Interviewer: The target is a PsbP C-terminal domain-containing protein from Cytophagales.

Target sequence: MDIKYILAVISVVIGFQASSQYQLKRTKVNDHISIEIPEGFRALEQGEIIQKNVSSRPPIAMYTDYNQQVDIVVNETSNTWQGGDYEVIQSLYKSTIANLFTEIQFIQEGIVEKAGRKFIVFEFVSRVSDEDATFGNNLAISKYTYIRYTLYQDKILLFNFTCPVKQRERWQDSAHEIMNSVRVK

Starting minibinder: MDDEIDRRADARLEKAMQKGAQLYEQHARRSNGSSSEDSVERFRASLATSLRSLRDNIRRYLRRRR

A model of the two together, with the target as the first chain:
């Protein structure tokens, strides 16, 4: 076999993960956070974010597709309890995330580094179902989720991509590109 | 019903929060011999934000289906 064909085969295998079917646009979230968001998504206005979130602290930003089935959420929380230990945070968060869902299957978990910044990564499929419903058992939701956390000053920043599990094959490559595009300065 | 979905999602959140606080407290005891109530509460607040994001996303999805 000619060396050209060997190199071409290797390049093809490596290249299968290189493309996304959606065009991304770098979007400024605030003075220190930017992320690439698919064209055609819209940013929710603060009034919309407050109305859609029943908790007292709305996220920094939310972006959604035309049909509002795919969501990207940017949020922050305090890190004054521990400070700076990615491995401890990763371990504690994995255990508690797994307890939120009826079923969970992790696709990826760990700590990655890009441009000198560490990120805790969780990529998973999950299901929430209602075991005690007496009037129909159709309250089950299965979702594909890709989350990154990073430590910034005295905060934990989080970036959350979600879509219905039926759309995972369509979105998974783009979710990787979106989450790999996070910049914090 | 929306109220029933919300109630059960909140119960899952509370159960996960209790487990997270327990795990953090165990970790802190191994590292320092004890944990402060302030440290556990700050961890719980941080965890609540992370888990609420996931729960709120589920709620938004369920509400859109209607």
């Amino acid at each position: 076999m000619d060396i050209k064909y060997i190199l071409a085969v290797i390049s093809v295998v490596i290249g299968f993960q290189a493309s996304s079917q959606y065009q991304l646009k770098r979007t400024k979230v605030n003075d220190h956070i930017s992320i690439e968001i698919p064209e055609g998504f819209r940013a929710l206005e603060q009034g919309e974010i407050i109305q859609k979130n029943v908790s007292s602290r709305p996220p920094i930003a939310m972006y959604t597709d035309y049909n509002q089935q795919v969501d990207i959420v940017v949020n922050e929380t305090s890190n004054t309890w521990q400070g700076g230990d990615y491995e401890v945070i990763q371990s504690l968060y994995k255990s508690t995330i797994a307890n939120l869902f009826t079923e969970i299957q992790f696709i990826q978990e760990g700590i990655v580094e890009k441009a000198g910044r560490k990120f805790i990564v969780f990529e998973f499929v999950s299901r929430v179902s209602d075991e005690d419903a007496t009037f129909g058992n159709n309250l089950a939701i299965s979702k594909y989720t890709y989350i990154r956390y990073t430590l910034y000053q005295d905060k934990i920043l989080l970036f959350n991509f979600t879509c219905p599990v039926k759309q995972r094959e369509r979105w998974q490559d783009s979710a990787h590109e979106i989450m790999n595009s996070v910049r914090v300065k | 019903m929306d109220d029933e979905i919300d109630r059960r999602a909140d119960a899952r959140l509370e159960k996960a929060m209790q487990k997270g606080a327990q795990l953090y407290e165990q970790h802190a005891r191994r590292s320092n011999g004890s944990s402060s109530e302030d440290s556990v509460e700050r961890f719980r607040a941080s965890l609540a934000t992370s888990l609420r994001s996931l729960r709120d996303n589920i709620r938004r999805y369920l509400r859109r289906r209607r």

The structures and binding effects discussed here, however plausible, are computed rather than measured.

What happens with glutamine in place of Phe43, in the binder's second helix?

Designer: It is predicted to impair binding. Phe43 rests against the target's Trp81, Leu92 and Tyr93, and with glutamine the model cannot place the binder reliably. A polar amide is probably a poor substitute for a ring among these aromatic and greasy side chains. Phe43 stays.

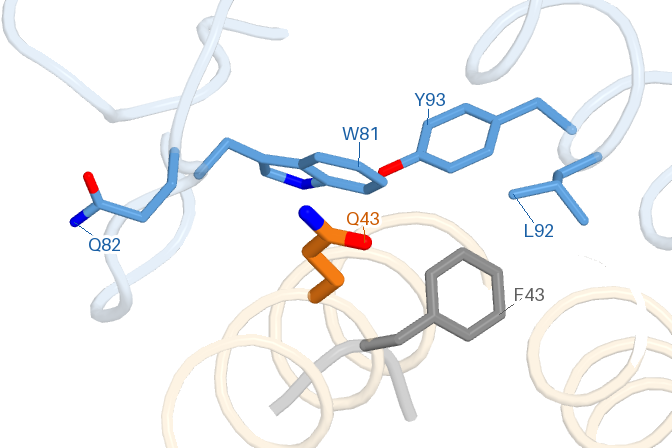
Glutamine (orange) in place of binder Phe43 (gray), with target Trp81, Gln82, Leu92 and Tyr93 in blue. The close-ups each come from a single predicted structure, whose polar contacts are dashed; the description keeps to bonds found in a majority of the models.

Interviewer: What about phenylalanine in place of Leu54, serine in place of Asn57 and lysine in place of Arg59, along the same helix?

Designer: That candidate is far less likely to bind, by the model. Leu54 sits among the target's Ile97, Leu100, Phe101 and Ile147, Asn57 hydrogen-bonds to target Thr162, and Arg59 lies against target Val54. No dependable arrangement emerges for the variant. Phenylalanine may be too bulky or serine too short, but the effects cannot be separated, and all three are dropped.

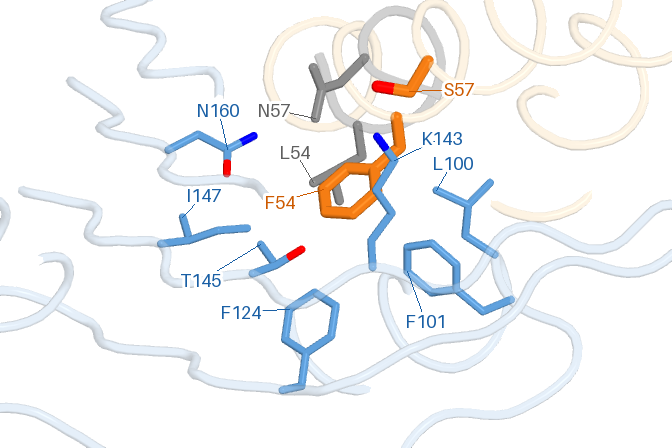
Phenylalanine and serine in place of binder Leu54 and Asn57, near target Leu100, Phe101, Lys143 and Ile147.

Interviewer: And alanine in place of Arg12, glutamate in place of Asp56 and histidine in place of Arg65?

Designer: Together they are expected to hurt badly. Arg12, on the first helix, hydrogen-bonds to the target's Thr102 and Ser129 backbone. On the second, Asp56 bonds to target Ser55, while Arg65 only grazes the surface. Alanine cannot make arginine's bonds, which may contribute, though the variant's position is too uncertain to tell. The starting design stands.

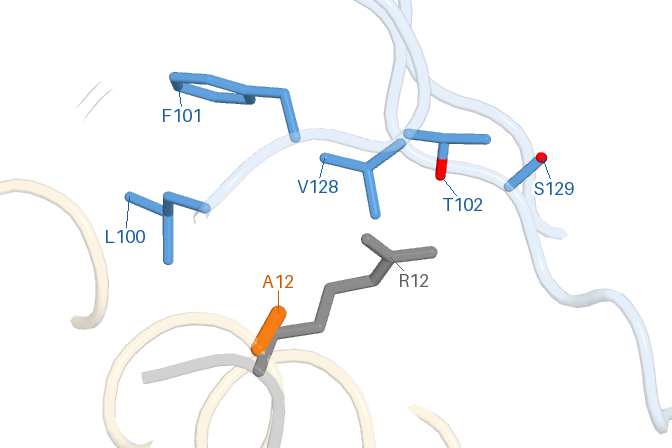
Alanine in place of binder Arg12, overlaid on the earlier design's pose, near target Leu100, Thr102, Val128 and Ser129.

Interviewer: How does valine in place of Ser50 fare?

Designer: It is predicted to improve binding. Midway along the second helix, serine touches the target's Tyr149, whereas valine also reaches its Tyr93 and Leu158. A small hydrophobic side chain seems to fill this space better than a hydroxyl. Elsewhere, binder Asn57 gains a hydrogen bond to target Lys143, and binder Arg12 loses its bond to Thr102. This becomes the best design so far.

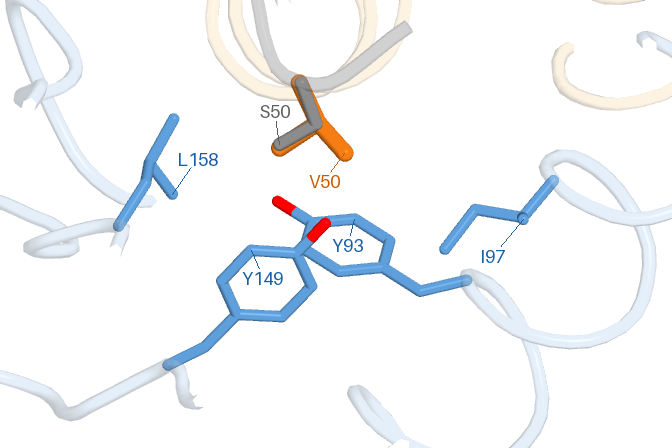
Valine in place of binder Ser50, with target Tyr93, Ile97, Tyr149 and Leu158.

Interviewer: On that design, what comes of glutamate in place of Arg52 and valine in place of Ser53?

Designer: The pair is predicted to weaken binding greatly. The local contacts do not explain it: Glu52 stays against target Ser55 and adds a salt bridge to target Arg57, while Val53 meets the target's Leu158 and Asn160, where serine had little contact. Binder Asn57 does lose its hold on target Lys143 and Thr162, which may be part of the cost. The candidate is set aside.

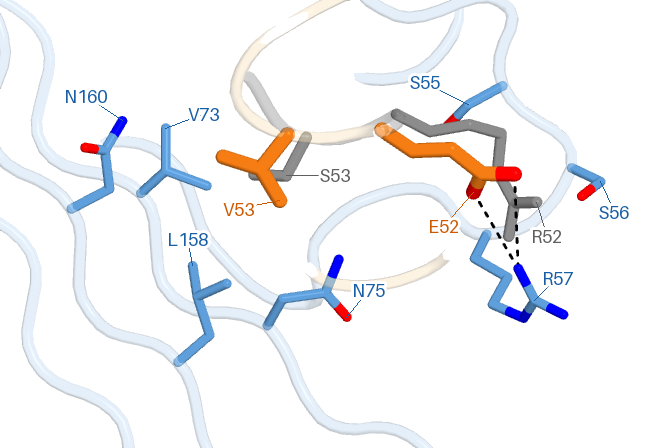
Glutamate and valine in place of binder Arg52 and Ser53, near target Ser55, Arg57, Leu158 and Asn160.

Interviewer: What does isoleucine in place of Leu51 do?

Designer: It is expected to hurt. Both side chains reach from the second helix to the target's Thr96, Ile97 and Leu100, so the partners alone give no reason. Isoleucine branches closer to the backbone and may shift how the helix sits. Hydrogen bonds rearrange elsewhere, and the one from binder Asn57 to target Lys143 disappears. Leucine is retained.

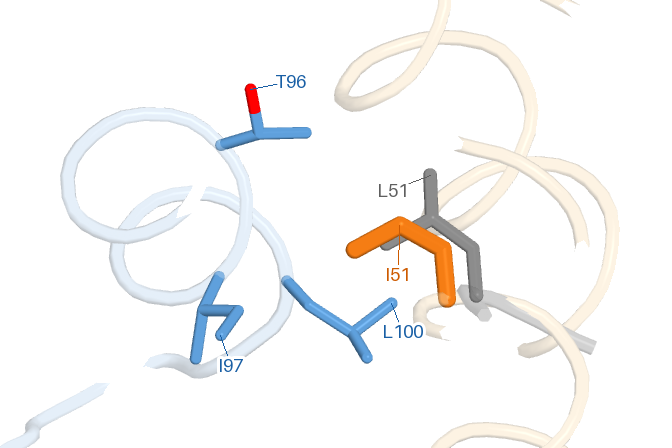
Isoleucine in place of binder Leu51, beside target Thr96, Ile97 and Leu100.

Interviewer: Suppose the binder has alanine in place of Thr49, valine in place of Leu51 and glutamine in place of Arg65?

Designer: That is predicted to be very damaging. Position 49 trades target Thr77 for Ile156. Val51 keeps the target's Leu100 but no longer reaches Thr96 or Ile97, and Gln65 lacks the bond arginine makes to the target's Ala140 backbone in the best design so far. Thinner hydrophobic coverage is a plausible cause, although no substitution is isolated. None is kept.

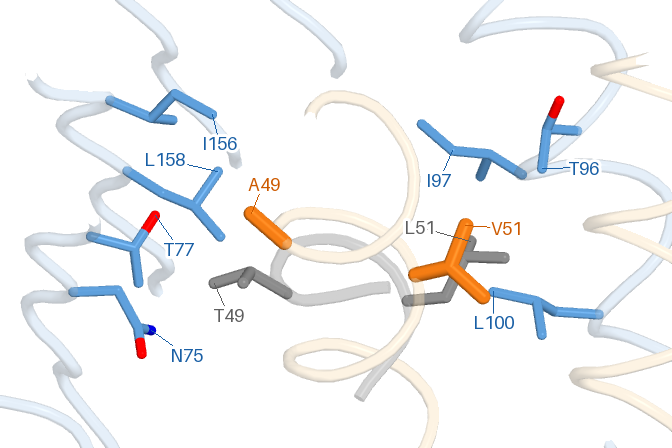
Alanine and valine in place of binder Thr49 and Leu51, near target Thr77, Thr96, Ile97, Leu100 and Ile156.

Interviewer: What about phenylalanine in place of Met1 with tyrosine in place of Leu23?

Designer: By the model, binding becomes much less likely. Met1, at the binder's tip, has no lasting contact, and Leu23, on the first helix, only brushes the target's Leu92, Ser95 and Thr96. The variant has no trustworthy placement, and such light contacts do not explain so large an effect. Both original residues stay.

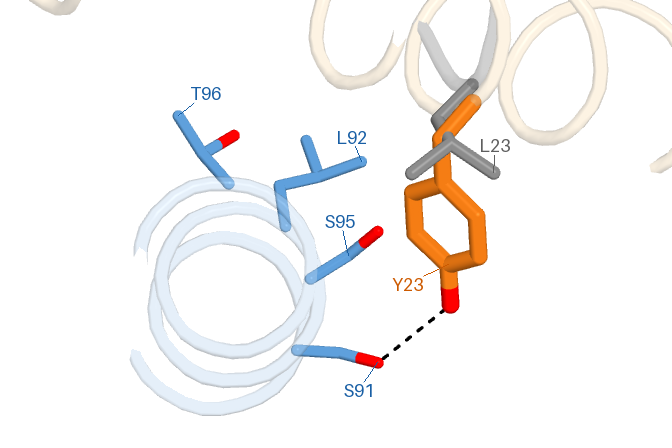
Tyrosine in place of binder Leu23, with target Ser91, Leu92, Ser95 and Thr96.

Interviewer: And lysine in place of Arg12?

Designer: Binding is predicted to weaken. Arg12 now lies against target Leu100, which lysine scarcely reaches, and binder Val50 also loses touch with target Leu158. Since the charge is unchanged, arginine's length or its flat guanidinium group probably matters. Arginine remains.

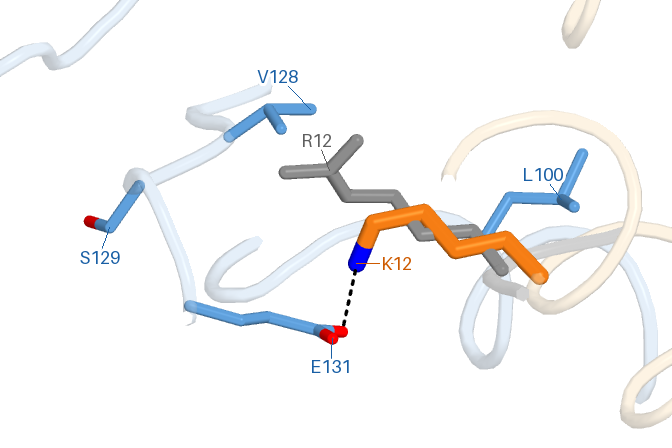
Lysine in place of binder Arg12, near target Leu100, Val128, Ser129 and Glu131.

Interviewer: How about isoleucine in place of Arg8, glutamate in place of Arg52 and histidine in place of Leu62?

Designer: This combination is predicted to be advantageous. On the first helix, Ile8 rests against target Asp130, giving up arginine's salt bridge. On the second, Glu52 adds hydrogen bonds to target Ser56, and His62 keeps leucine's contact with target Ile141. Binder Arg12 also gains bonds to the target backbone at Asn99 and Phe101. No single substitution can take the credit, but Glu52's presence here suggests that Val53, or the pairing, was the earlier problem. All three are carried forward.

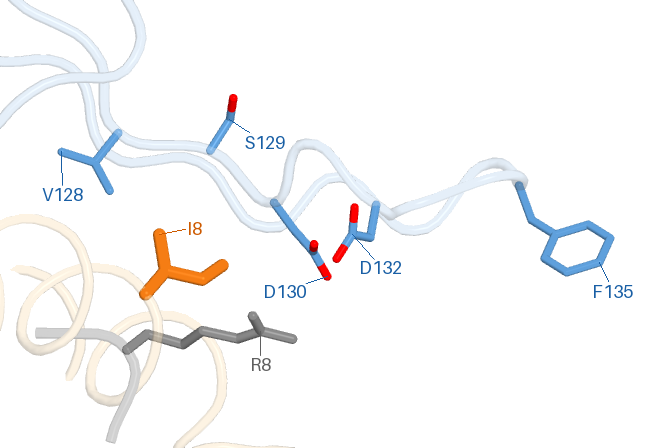
Isoleucine in place of binder Arg8, near target Val128, Ser129, Asp130 and Phe135.

Interviewer: What follows from aspartate in place of Glu4, isoleucine in place of Leu23 and methionine in place of Arg65?

Designer: They are predicted to be tolerated, with binding about the same. Asp4 still puts a negative charge near target Asp130, Ile23 touches target Leu92 as leucine now does, and Met65 gives up only a faint contact with target Ile141. The best design so far is unchanged.

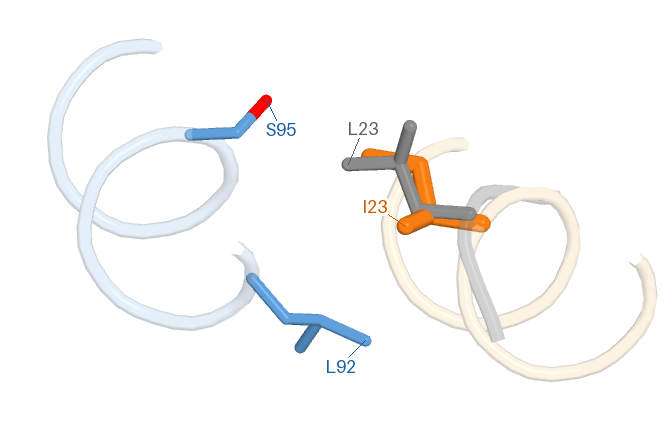
Isoleucine in place of binder Leu23, beside target Leu92 and Ser95.

Interviewer: What of serine in place of Ala16 and tyrosine in place of His27, both on the first helix?

Designer: They are expected to help. Ala16 touches target Asn99, whereas serine settles against target Thr96 and hydrogen-bonds to its backbone. Tyr27 keeps histidine's contact with the target's Val88, adds its Trp81 and bonds to its Gln82 backbone. The added polar bonds and larger ring plausibly secure this helix, though either substitution could be responsible. Both join the best design so far.

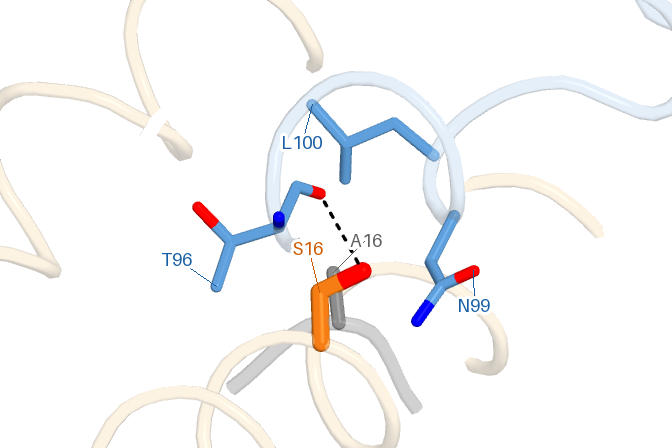
Serine in place of binder Ala16, with target Thr96, Asn99 and Leu100.

Interviewer: How does histidine in place of Leu54 compare?

Designer: Predicted binding is essentially unchanged. Histidine keeps leucine's contacts with the target's Ile97, Leu100 and Ile147 and adds a hydrogen bond to its Tyr149. However, binder Ser53 and Asn57 lose their respective bonds to target Asn160 and Asp71, so gains and losses may cancel. Leu54 stays.

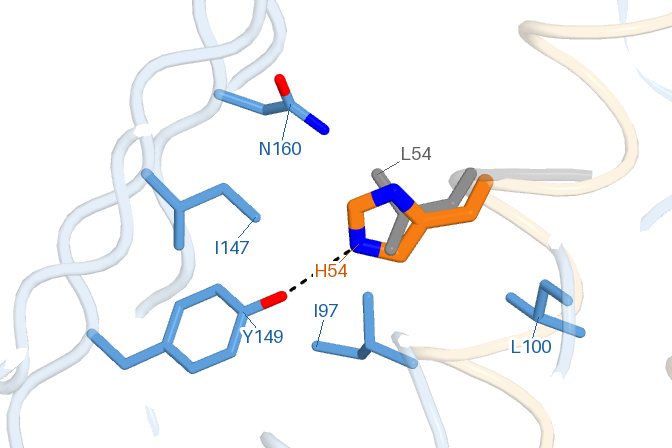
Histidine in place of binder Leu54, among target Ile97, Leu100, Ile147, Tyr149 and Asn160.

Interviewer: And valine in place of Leu13?

Designer: That is predicted to impair binding. Either residue touches target Leu100, and contacts elsewhere are both gained and lost, leaving no clear explanation. Valine is shorter and less suited to helices, which might unsettle the first helix. Leucine is kept.

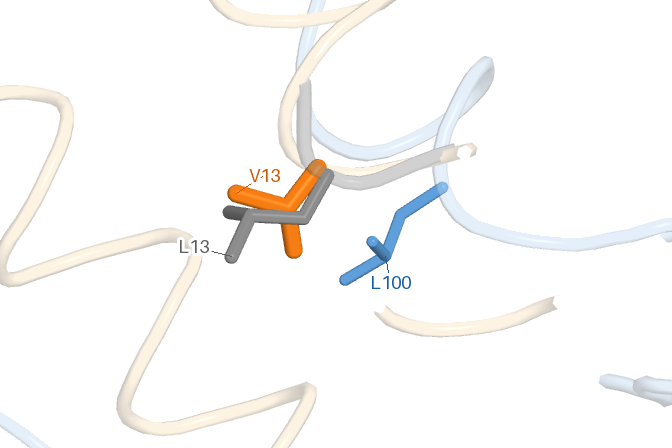
Valine in place of binder Leu13, next to target Leu100.

Interviewer: What happens with histidine in place of Leu51 and glutamine in place of Leu54?

Designer: This candidate is less likely to bind, by the model. His51 gains a hydrogen bond to target Thr96, but neither new residue touches target Ile97, and Gln54 also loses target Ile147. Binder Ser53 and Asn57 again lose hydrogen bonds. Histidine at 54 is tolerated while keeping the hydrophobic contacts, so their loss seems a likelier cause than polarity alone. Both leucines remain.

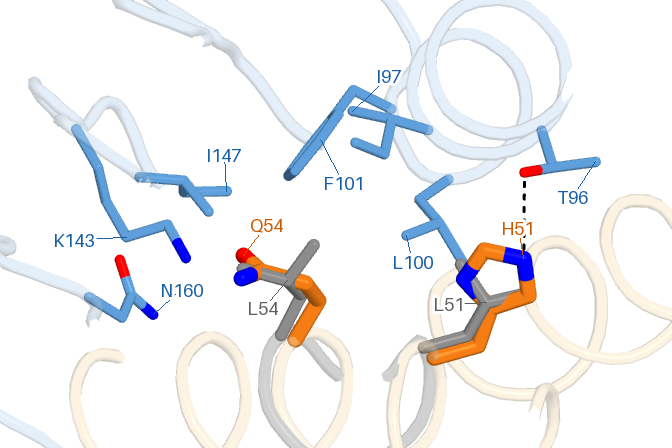
Histidine and glutamine in place of binder Leu51 and Leu54, near target Thr96, Ile97, Leu100 and Ile147.

Interviewer: Which design comes out best overall?

Designer: The one carrying Ile8, Ser16, Tyr27, Val50, Glu52 and His62. It is predicted to bind far better than the start, with a confidently modelled interface.

Its sequence: MDDEIDRIADARLEKSMQKGAQLYEQYARRSNGSSSEDSVERFRASLATVLESLRDNIRRYHRRRR

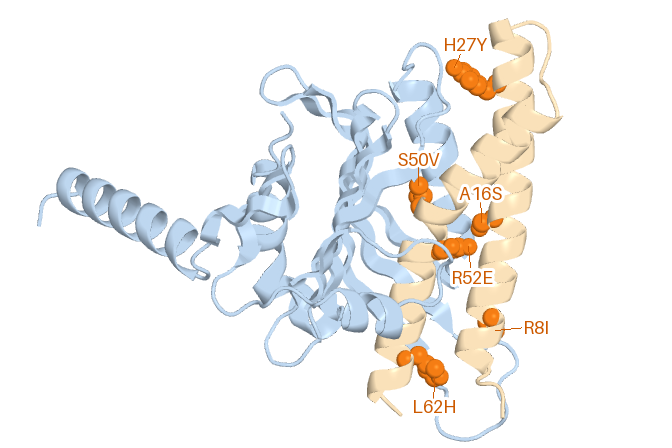
The whole final complex, with the target pale blue, the binder pale orange and side chains that differ from the start as orange spheres.

Interviewer: So what does this target want from a binder?

Designer: The predictions favor a closely fitted hydrophobic face on the second helix. That means an aromatic ring at binder position 43 against target Trp81 and Leu92, a small nonpolar valine at 50 against target Tyr93, Tyr149 and Leu158, and leucines at 51 and 54 over target Ile97 and Leu100, with histidine acceptable at 54. Beyond that face, the modelled interface turns polar: binder Asn57 bonds to target Asp71 and Lys143, and binder Arg60 and Arg64 form salt bridges with that same aspartate.

On the first helix, they favor arginine at 12 and leucine at 13 beside target Leu100, and Ser16 with Tyr27, both bonding to the target backbone. Binder Ile8, Glu52 and His62 are supported only as a group.

They argue against glutamine at 43, lysine at 12, valine at 13 and isoleucine at 51, and against combinations that pull side chains off target Ile97. Even conservative swaps can weaken predicted binding here, and a new hydrogen bond or salt bridge is no assurance of a gain when neighboring contacts are lost.